The binder covers a mostly helical surface on a RelE/ParE family toxin from Methylosinus, part of a type II toxin-antitoxin system. Greasy side chains lie among charged ones along the helices, with a strand at one side.

Target sequence: MVSPRNRHNEARCADRAPQQENRPLNVPVLWQDQAIADLDRILDYIERESPQGALTMARAIREGADVLLSEYSKIGRRGRVAGTRELVITRTPFVLVYRLRRSPQRVEILRLLHGAQKWPSEKKRR

Starting binder, a nanobody (VHH): QVQLVESGGGLVQPGRSLRLSCAASGYTIRFQDLAWYRQAPGKQRELVASILMYGDINYADSVKGRFTISRDNGKNTVYLQMNSLKPEDTAVYYCNVINHDYWGQGTQVTVSS

This is the structural model for those sequences.
Amino acid sequence: MVSPRNRHNEARCADRAPQQENRPLNVPVLWQDQAIADLDRILDYIERESPQGALTMARAIREGADVLLSEYSKIGRRGRVAGTRELVITRTPFVLVYRLRRSPQRVEILRLLHGAQKWPSEKKRR
Amino acid sequence: QVQLVESGGGLVQPGRSLRLSCAASGYTIRFQDLAWYRQAPGKQRELVASILMYGDINYADSVKGRFTISRDNGKNTVYLQMNSLKPEDTAVYYCNVINHDYWGQGTQVTVSS
């Protein structure tokens, strides 16, 4: 079901200056609720073995998502689900699933998955 | 679900203090970069303070020396201690994970003589 996501980002749209056509400046990268939950689940699992490892991984994932996709939103490959893109986070087994939106222009992080994880699954289990 | 709930706002006189709280549920704040924002009537939402997961803290110039952000990972809660409040601090205050695509109701802070 289509969500009125534009309402959540109205302030960002109002702040966005017109972009140069040949080099669009940084677009907002926004994490959806399920992606935040995915991240928490992964990091909680890692923390049981290494609390410092979980913090290091959290930073690597957020930087790989927030910085890279804001500058190079099309860098991910075409995703398994139509309309999505996928980016393997460097030196991790994790894959970001995201989509590009245009009104307003933004990246929406939909999921964070382990590379061996089957997705999409037939069940909505998170 | 992932939720952040702000509380602790109110009406206070200039020079007084308030402590805002932001309780998280559905995830652990320990692994998140967190921030307080505020939005005054007719203005854009602005960043007030941030606290990164490794401990780096930043403040907007307008609040440096008066506001202190902190977190208690055991209580899964983020705080904003606001001292020496001024009328220009009047706003709805929000907490959020940095770059999270959801905003709660916020908590109203009104500083009026």

All structures and binding effects here are computed predictions, not laboratory measurements. Residues are numbered sequentially along each chain, not by an antibody scheme. Each step makes a substitution in the reference, the best design so far, and is compared with it.

## Step 1: R30→H

The binder's R30, in CDR1, forms a salt bridge with the target's E47. R30→H yields a binder predicted to grip far less firmly than the reference. No reliable pose emerges. Histidine is shorter and usually neutral, so it probably cannot replace the charge pairing.

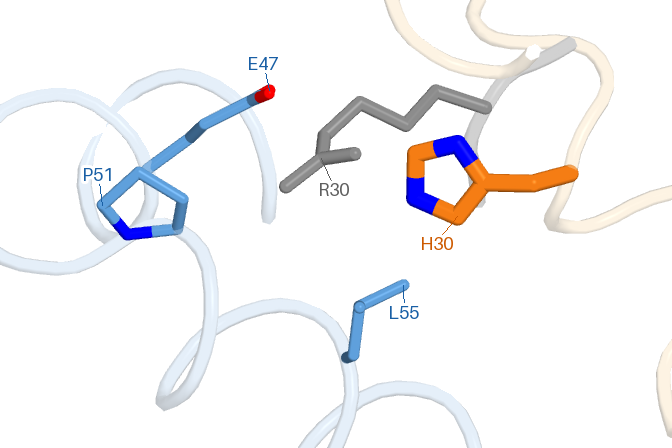
R30→H near the target's E47, P51 and L55, with the old side chain gray, the new one orange and target residues blue. The close-ups each come from a single predicted structure, whose polar contacts are dashed; some don't hold up in repeat predictions, and the text doesn't count them.

## Step 2: N99→E

In CDR3, N99 makes a backbone-to-backbone hydrogen bond with the target's W31. With N99→E, predicted binding weakens sharply. The model cannot place this variant with confidence. A negative charge near the target's D66 may be to blame.

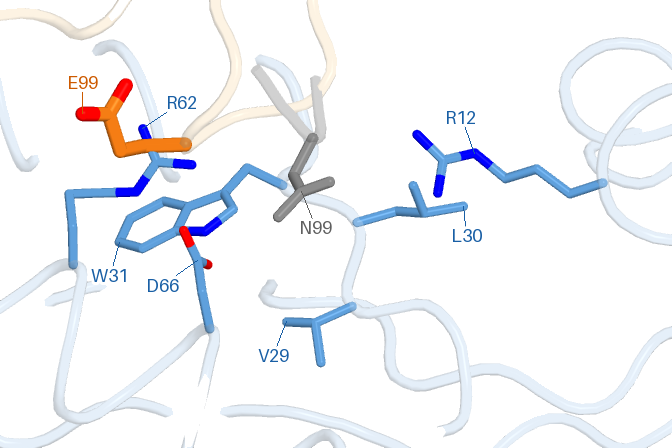
N99→E laid onto the earlier pose, near the target's W31, R62 and D66.

## Step 3: Y102→I

Y102, in CDR3, only grazes the target's D33. After Y102→I, computed binding falls below the reference. Isoleucine finds no lasting contact and the pose shifts: the binder's V2 leaves the target's I36, while Y27 and T28 lose contacts with the target's D40. The cost seems to come from disturbing these other residues.

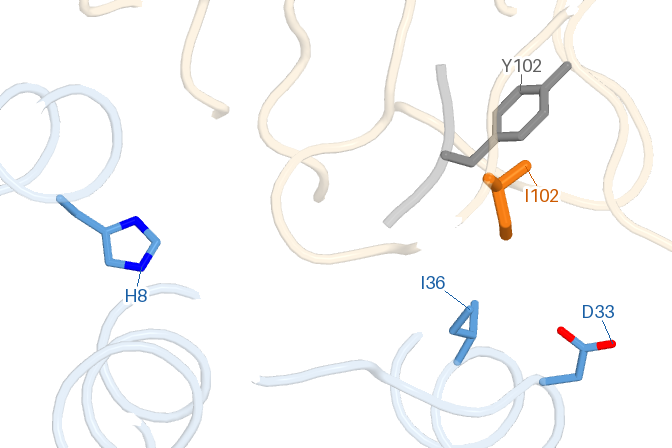
Y102→I near the target's D33 and I36.

## Step 4: G26→R

G26, in CDR1, brushes the target's D40. G26→R gives a binder expected to hold less firmly. Arginine also barely reaches D40, forming no salt bridge, and the binder's D101 stops packing on the target's Q32. The loop may need glycine's flexibility, though the contacts say little.

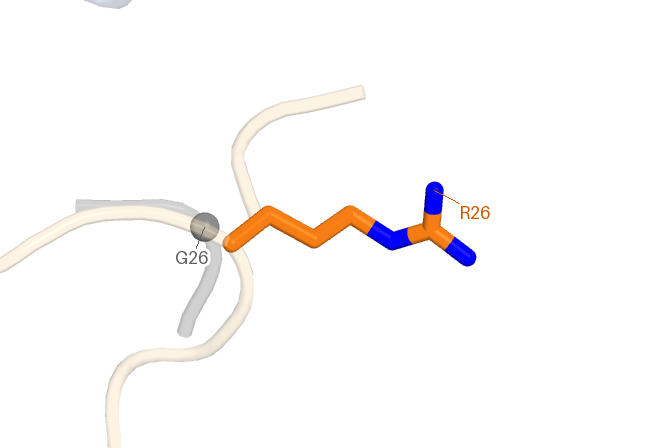
G26→R, with no target residue close enough to be drawn.

## Step 5: F31→Y

F31, in CDR1, rests against the target's L43, E47, A54 and L55. With F31→Y, predicted binding improves, and this variant becomes the reference. Tyrosine keeps that packing and adds a hydrogen bond to E47, while a shift in pose brings the binder's V2 against the target's D33. A ring with a polar tip likely suits this greasy patch with an acidic rim.

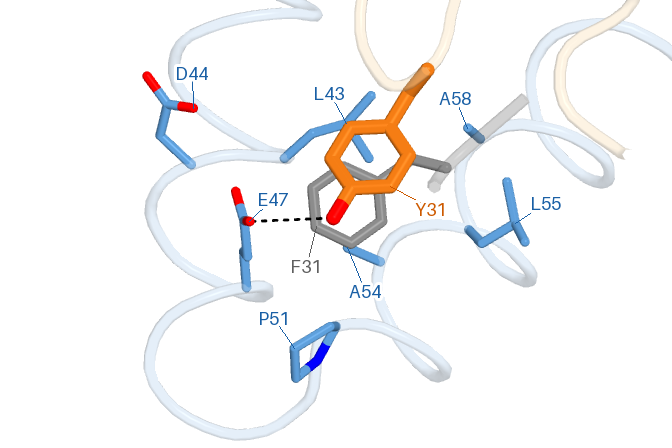
F31→Y among the target's L43, E47, A54 and L55.

## Step 6: M53→V

M53, in CDR2, lies across the target's L55, A58 and R59. M53→V lowers modelled binding relative to the reference. Valine hardly touches those residues, and the binder's Q32 loses its hydrogen bond to the target's R62. Both side chains are hydrophobic, so the difference is probably reach.

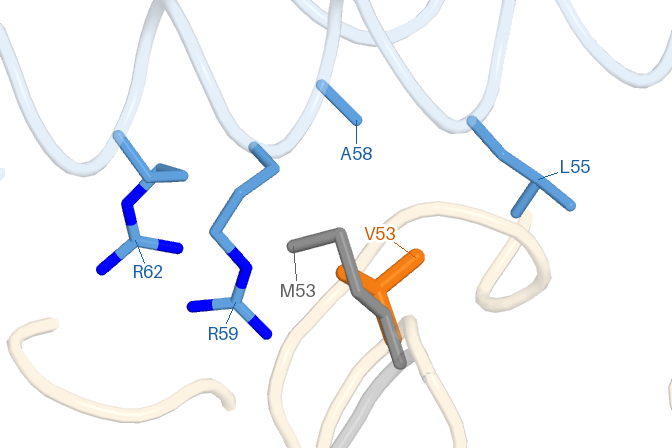
M53→V beside the target's L55, A58, R59 and R62.

## Step 7: H100→K

H100, in CDR3, hydrogen-bonds to the target's D33 and packs on its I36. H100→K yields a much weaker predicted grip, with no dependable pose. Although lysine could in principle pair with aspartate, a compact ring seems better able to serve a polar and a greasy neighbour at once.

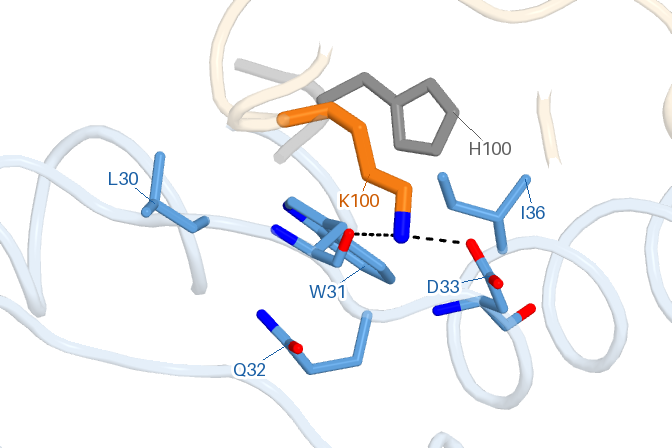
H100→K near the target's D33 and I36.

## Step 8: N58→Y

N58, in CDR2, has no consistent contact with the target. With N58→Y, predicted binding holds about steady, and the reference stays. In a shifted pose, tyrosine packs on the target's R16, A17 and P18, and the binder's D33 and Y37 engage the target's R16 and D15 respectively. But the binder's Y31 loses its packing on E47, and D101 its hydrogen bond to the target's Q32. Gains and losses appear to cancel.

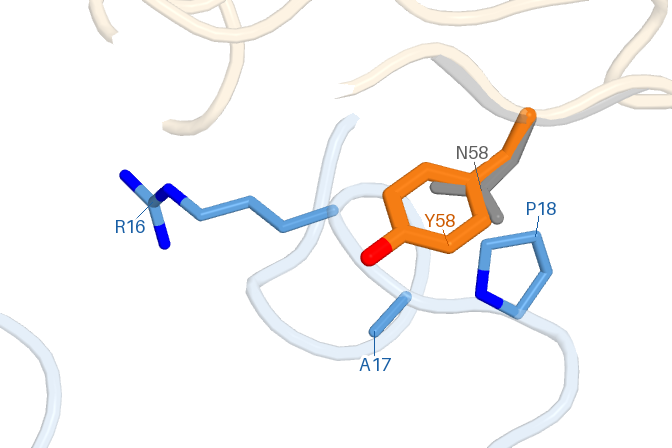
N58→Y near the target's R16, A17 and P18, with the old binder laid onto the new pose.

## Step 9: N99→D

Here N99, whose backbone bonds to the target's W31, becomes aspartate. Computed binding drops far below the reference, and no trustworthy pose is found. Aspartate is nearly the same shape as asparagine, which points to charge as the problem.

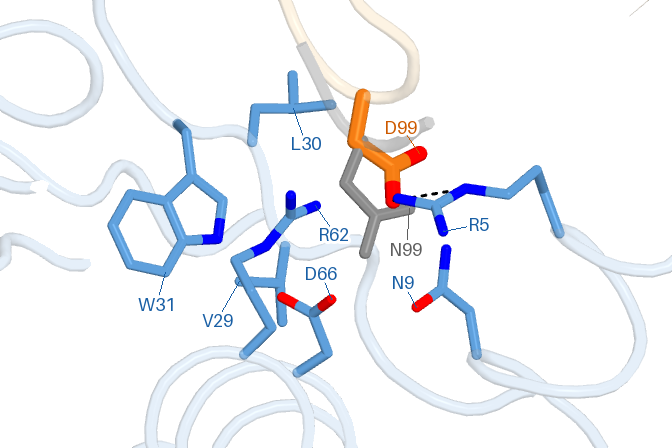
N99→D near the target's W31, R62 and D66.

## Step 10: N99→Y

The same asparagine, paired with the target's W31, is swapped for an aromatic ring. N99→Y gives a binder predicted to hold far less firmly. Tyrosine packs on the target's D66, but the backbone bond disappears and the pose moves. The binder's M53 trades the target's L55 for R62, Y31 loses packing on E47, and H100 loses its bond to the target's D33. The ring is probably too bulky.

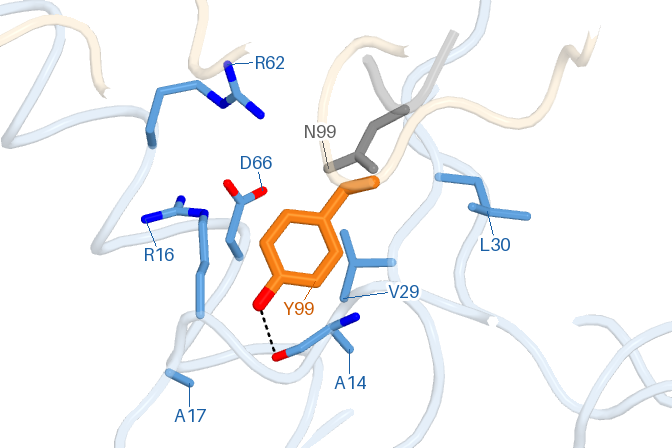
N99→Y near the target's L30, R62 and D66.

## Step 11: N99→S

Now a small polar residue replaces N99 opposite the target's W31. With N99→S, predicted binding weakens, though less drastically. The backbone bond survives, and the binder's Y54 gains a hydrogen bond to the backbone of the target's L55. However, the shifted pose costs V2 its packing on the target's D33, and D101 its bond to the target's Q32. Serine may be too short to seat the loop as asparagine does.

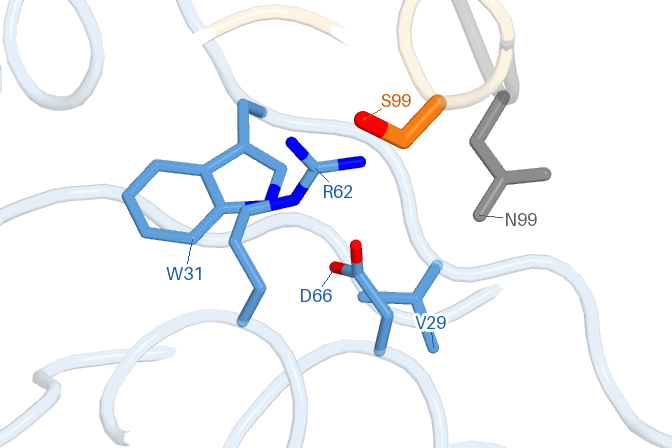
N99→S near the target's W31, R62 and D66, with the old binder laid onto the new pose.

## Step 12: D101→Y

D101, in CDR3, packs on the target's L30, hydrogen-bonds to its Q32 and pairs backbones with W31. It also sits near the target's like-charged E108. D101→Y improves modelled binding and is carried forward.

Tyrosine keeps the backbone bond and packs on L30, Q32 and E108, plausibly replacing repulsion with useful contact. As the pose adjusts, the binder's D33 forms a salt bridge with the target's R59, and Y102 bonds to the target's Q32 and packs on its D33.

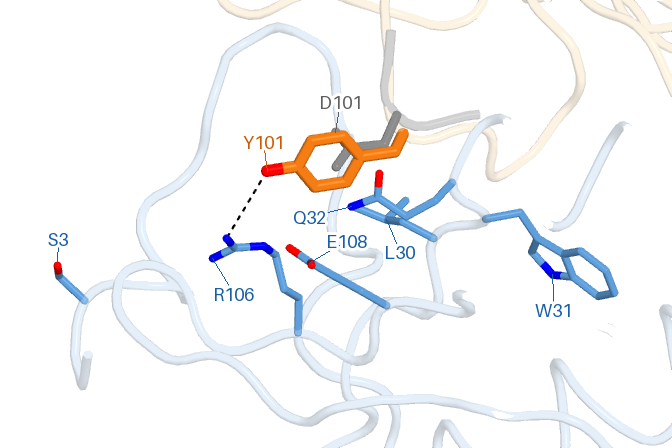
D101→Y beside the target's L30, W31, Q32 and E108.

## Step 13: I98→T

I98, in CDR3, hydrogen-bonds through its backbone to the target's R62. I98→T yields a far weaker predicted grip than the reference. That bond remains, the binder's H100 gains packing on the target's I36, and Y102 loses its bond to the target's Q32. These modest changes do not explain so large a drop; isoleucine may support the loop's shape.

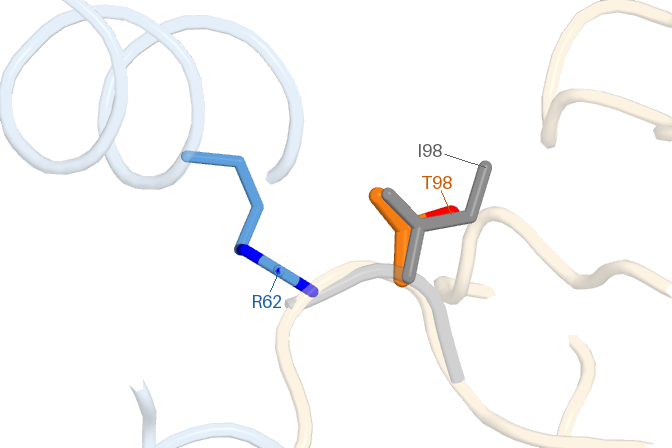
I98→T beside the target's R62.

## Step 14: Y27→E

Y27, in CDR1, packs against the target's I36 and D40. With Y27→E, binding is expected to weaken greatly, and the pose becomes uncertain. Glutamate likely fails twice over, removing the ring from I36 and bringing a negative charge toward D40.

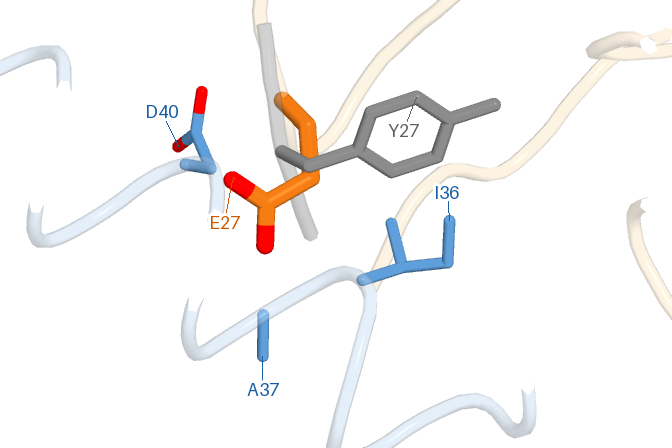
Y27→E near the target's I36, A37 and D40.

## Step 15: Y102→N

In the reference, Y102 hydrogen-bonds to the target's Q32 and packs on its D33. Y102→N raises computed binding and becomes the new reference. Asparagine keeps only the D33 packing, but the pose shifts so that the binder's V2 meets the target's A37 and H100 packs on I36. A small polar residue may let its neighbours settle better. Shrinking alone is unlikely to explain it, since isoleucine hurt here, albeit in an earlier design.

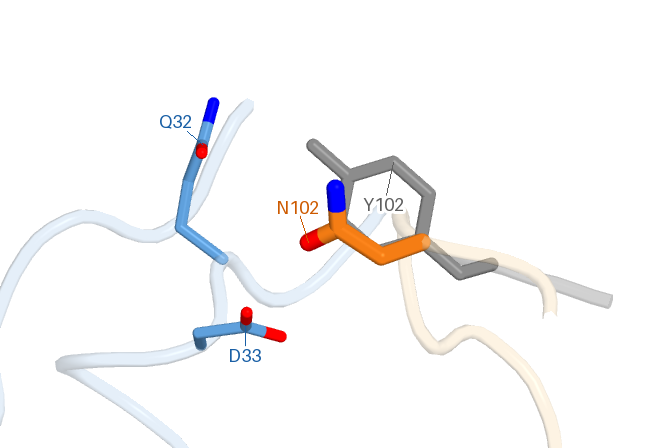
Y102→N beside the target's Q32 and D33.

## Step 16: N99→D

N99 now hydrogen-bonds to the target's D66 as well as to the W31 backbone. In this setting, N99→D again gives a much weaker predicted hold. Aspartate keeps the backbone bond, forms salt bridges with the target's R5 and R62, and bonds to its S3. The binder's L47 and I98 also pick up the target's P4, and Y101 its R106. Yet the bond to D66 gives way to a like-charge encounter, which probably outweighs these additions.

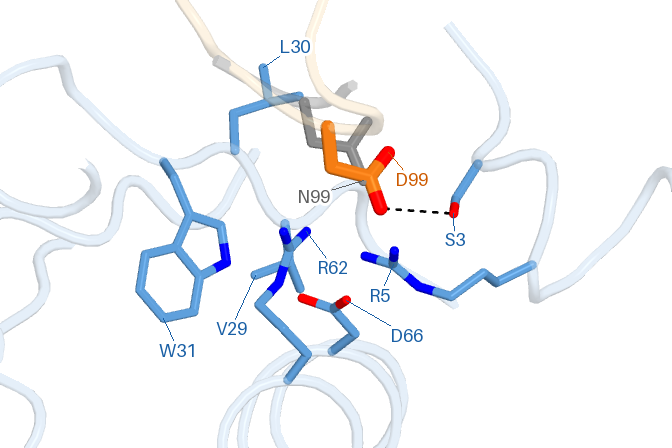
N99→D among the target's S3, R5, W31, R62 and D66.

## What this target wants

The best design carries F31→Y, D101→Y and Y102→N. It is predicted to bind far better than the start, with a confidently modelled interface.

Final sequence: QVQLVESGGGLVQPGRSLRLSCAASGYTIRYQDLAWYRQAPGKQRELVASILMYGDINYADSVKGRFTISRDNGKNTVYLQMNSLKPEDTAVYYCNVINHYNWGQGTQVTVSS

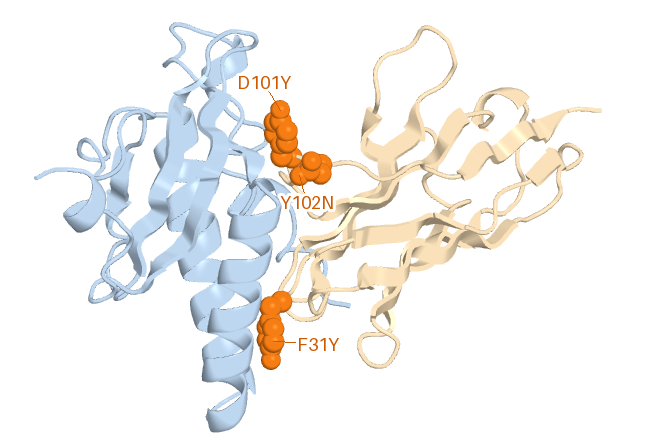
The final complex, with the target pale blue, the binder pale orange and side chains that differ from the start as orange spheres.

Along the helices, the predictions favor large side chains that cover greasy patches: the binder's Y27 on the target's I36, Y31 on L43, A54 and L55 with its hydroxyl reaching E47, and the long M53 across L55, A58 and R59. In the binder's CDR1, they also prefer glycine at 26 and arginine at 30 to the replacements tried. The binder's T28 and D33 add polar links to the target's D40 and R59.

At the strand, the predictions favor a CDR3 whose backbone pairs with the target's W31 through positions 99 and 101. That loop does best with isoleucine at 98, a neutral, medium-sized asparagine at 99, histidine at 100, an aromatic ring at 101 and a small polar residue at 102.

They disfavor acidic side chains facing the target's D40, D66 or E108, extra bulk at binder position 99, and shorter side chains at 53 or 98. Added contacts alone do not guarantee better predicted binding.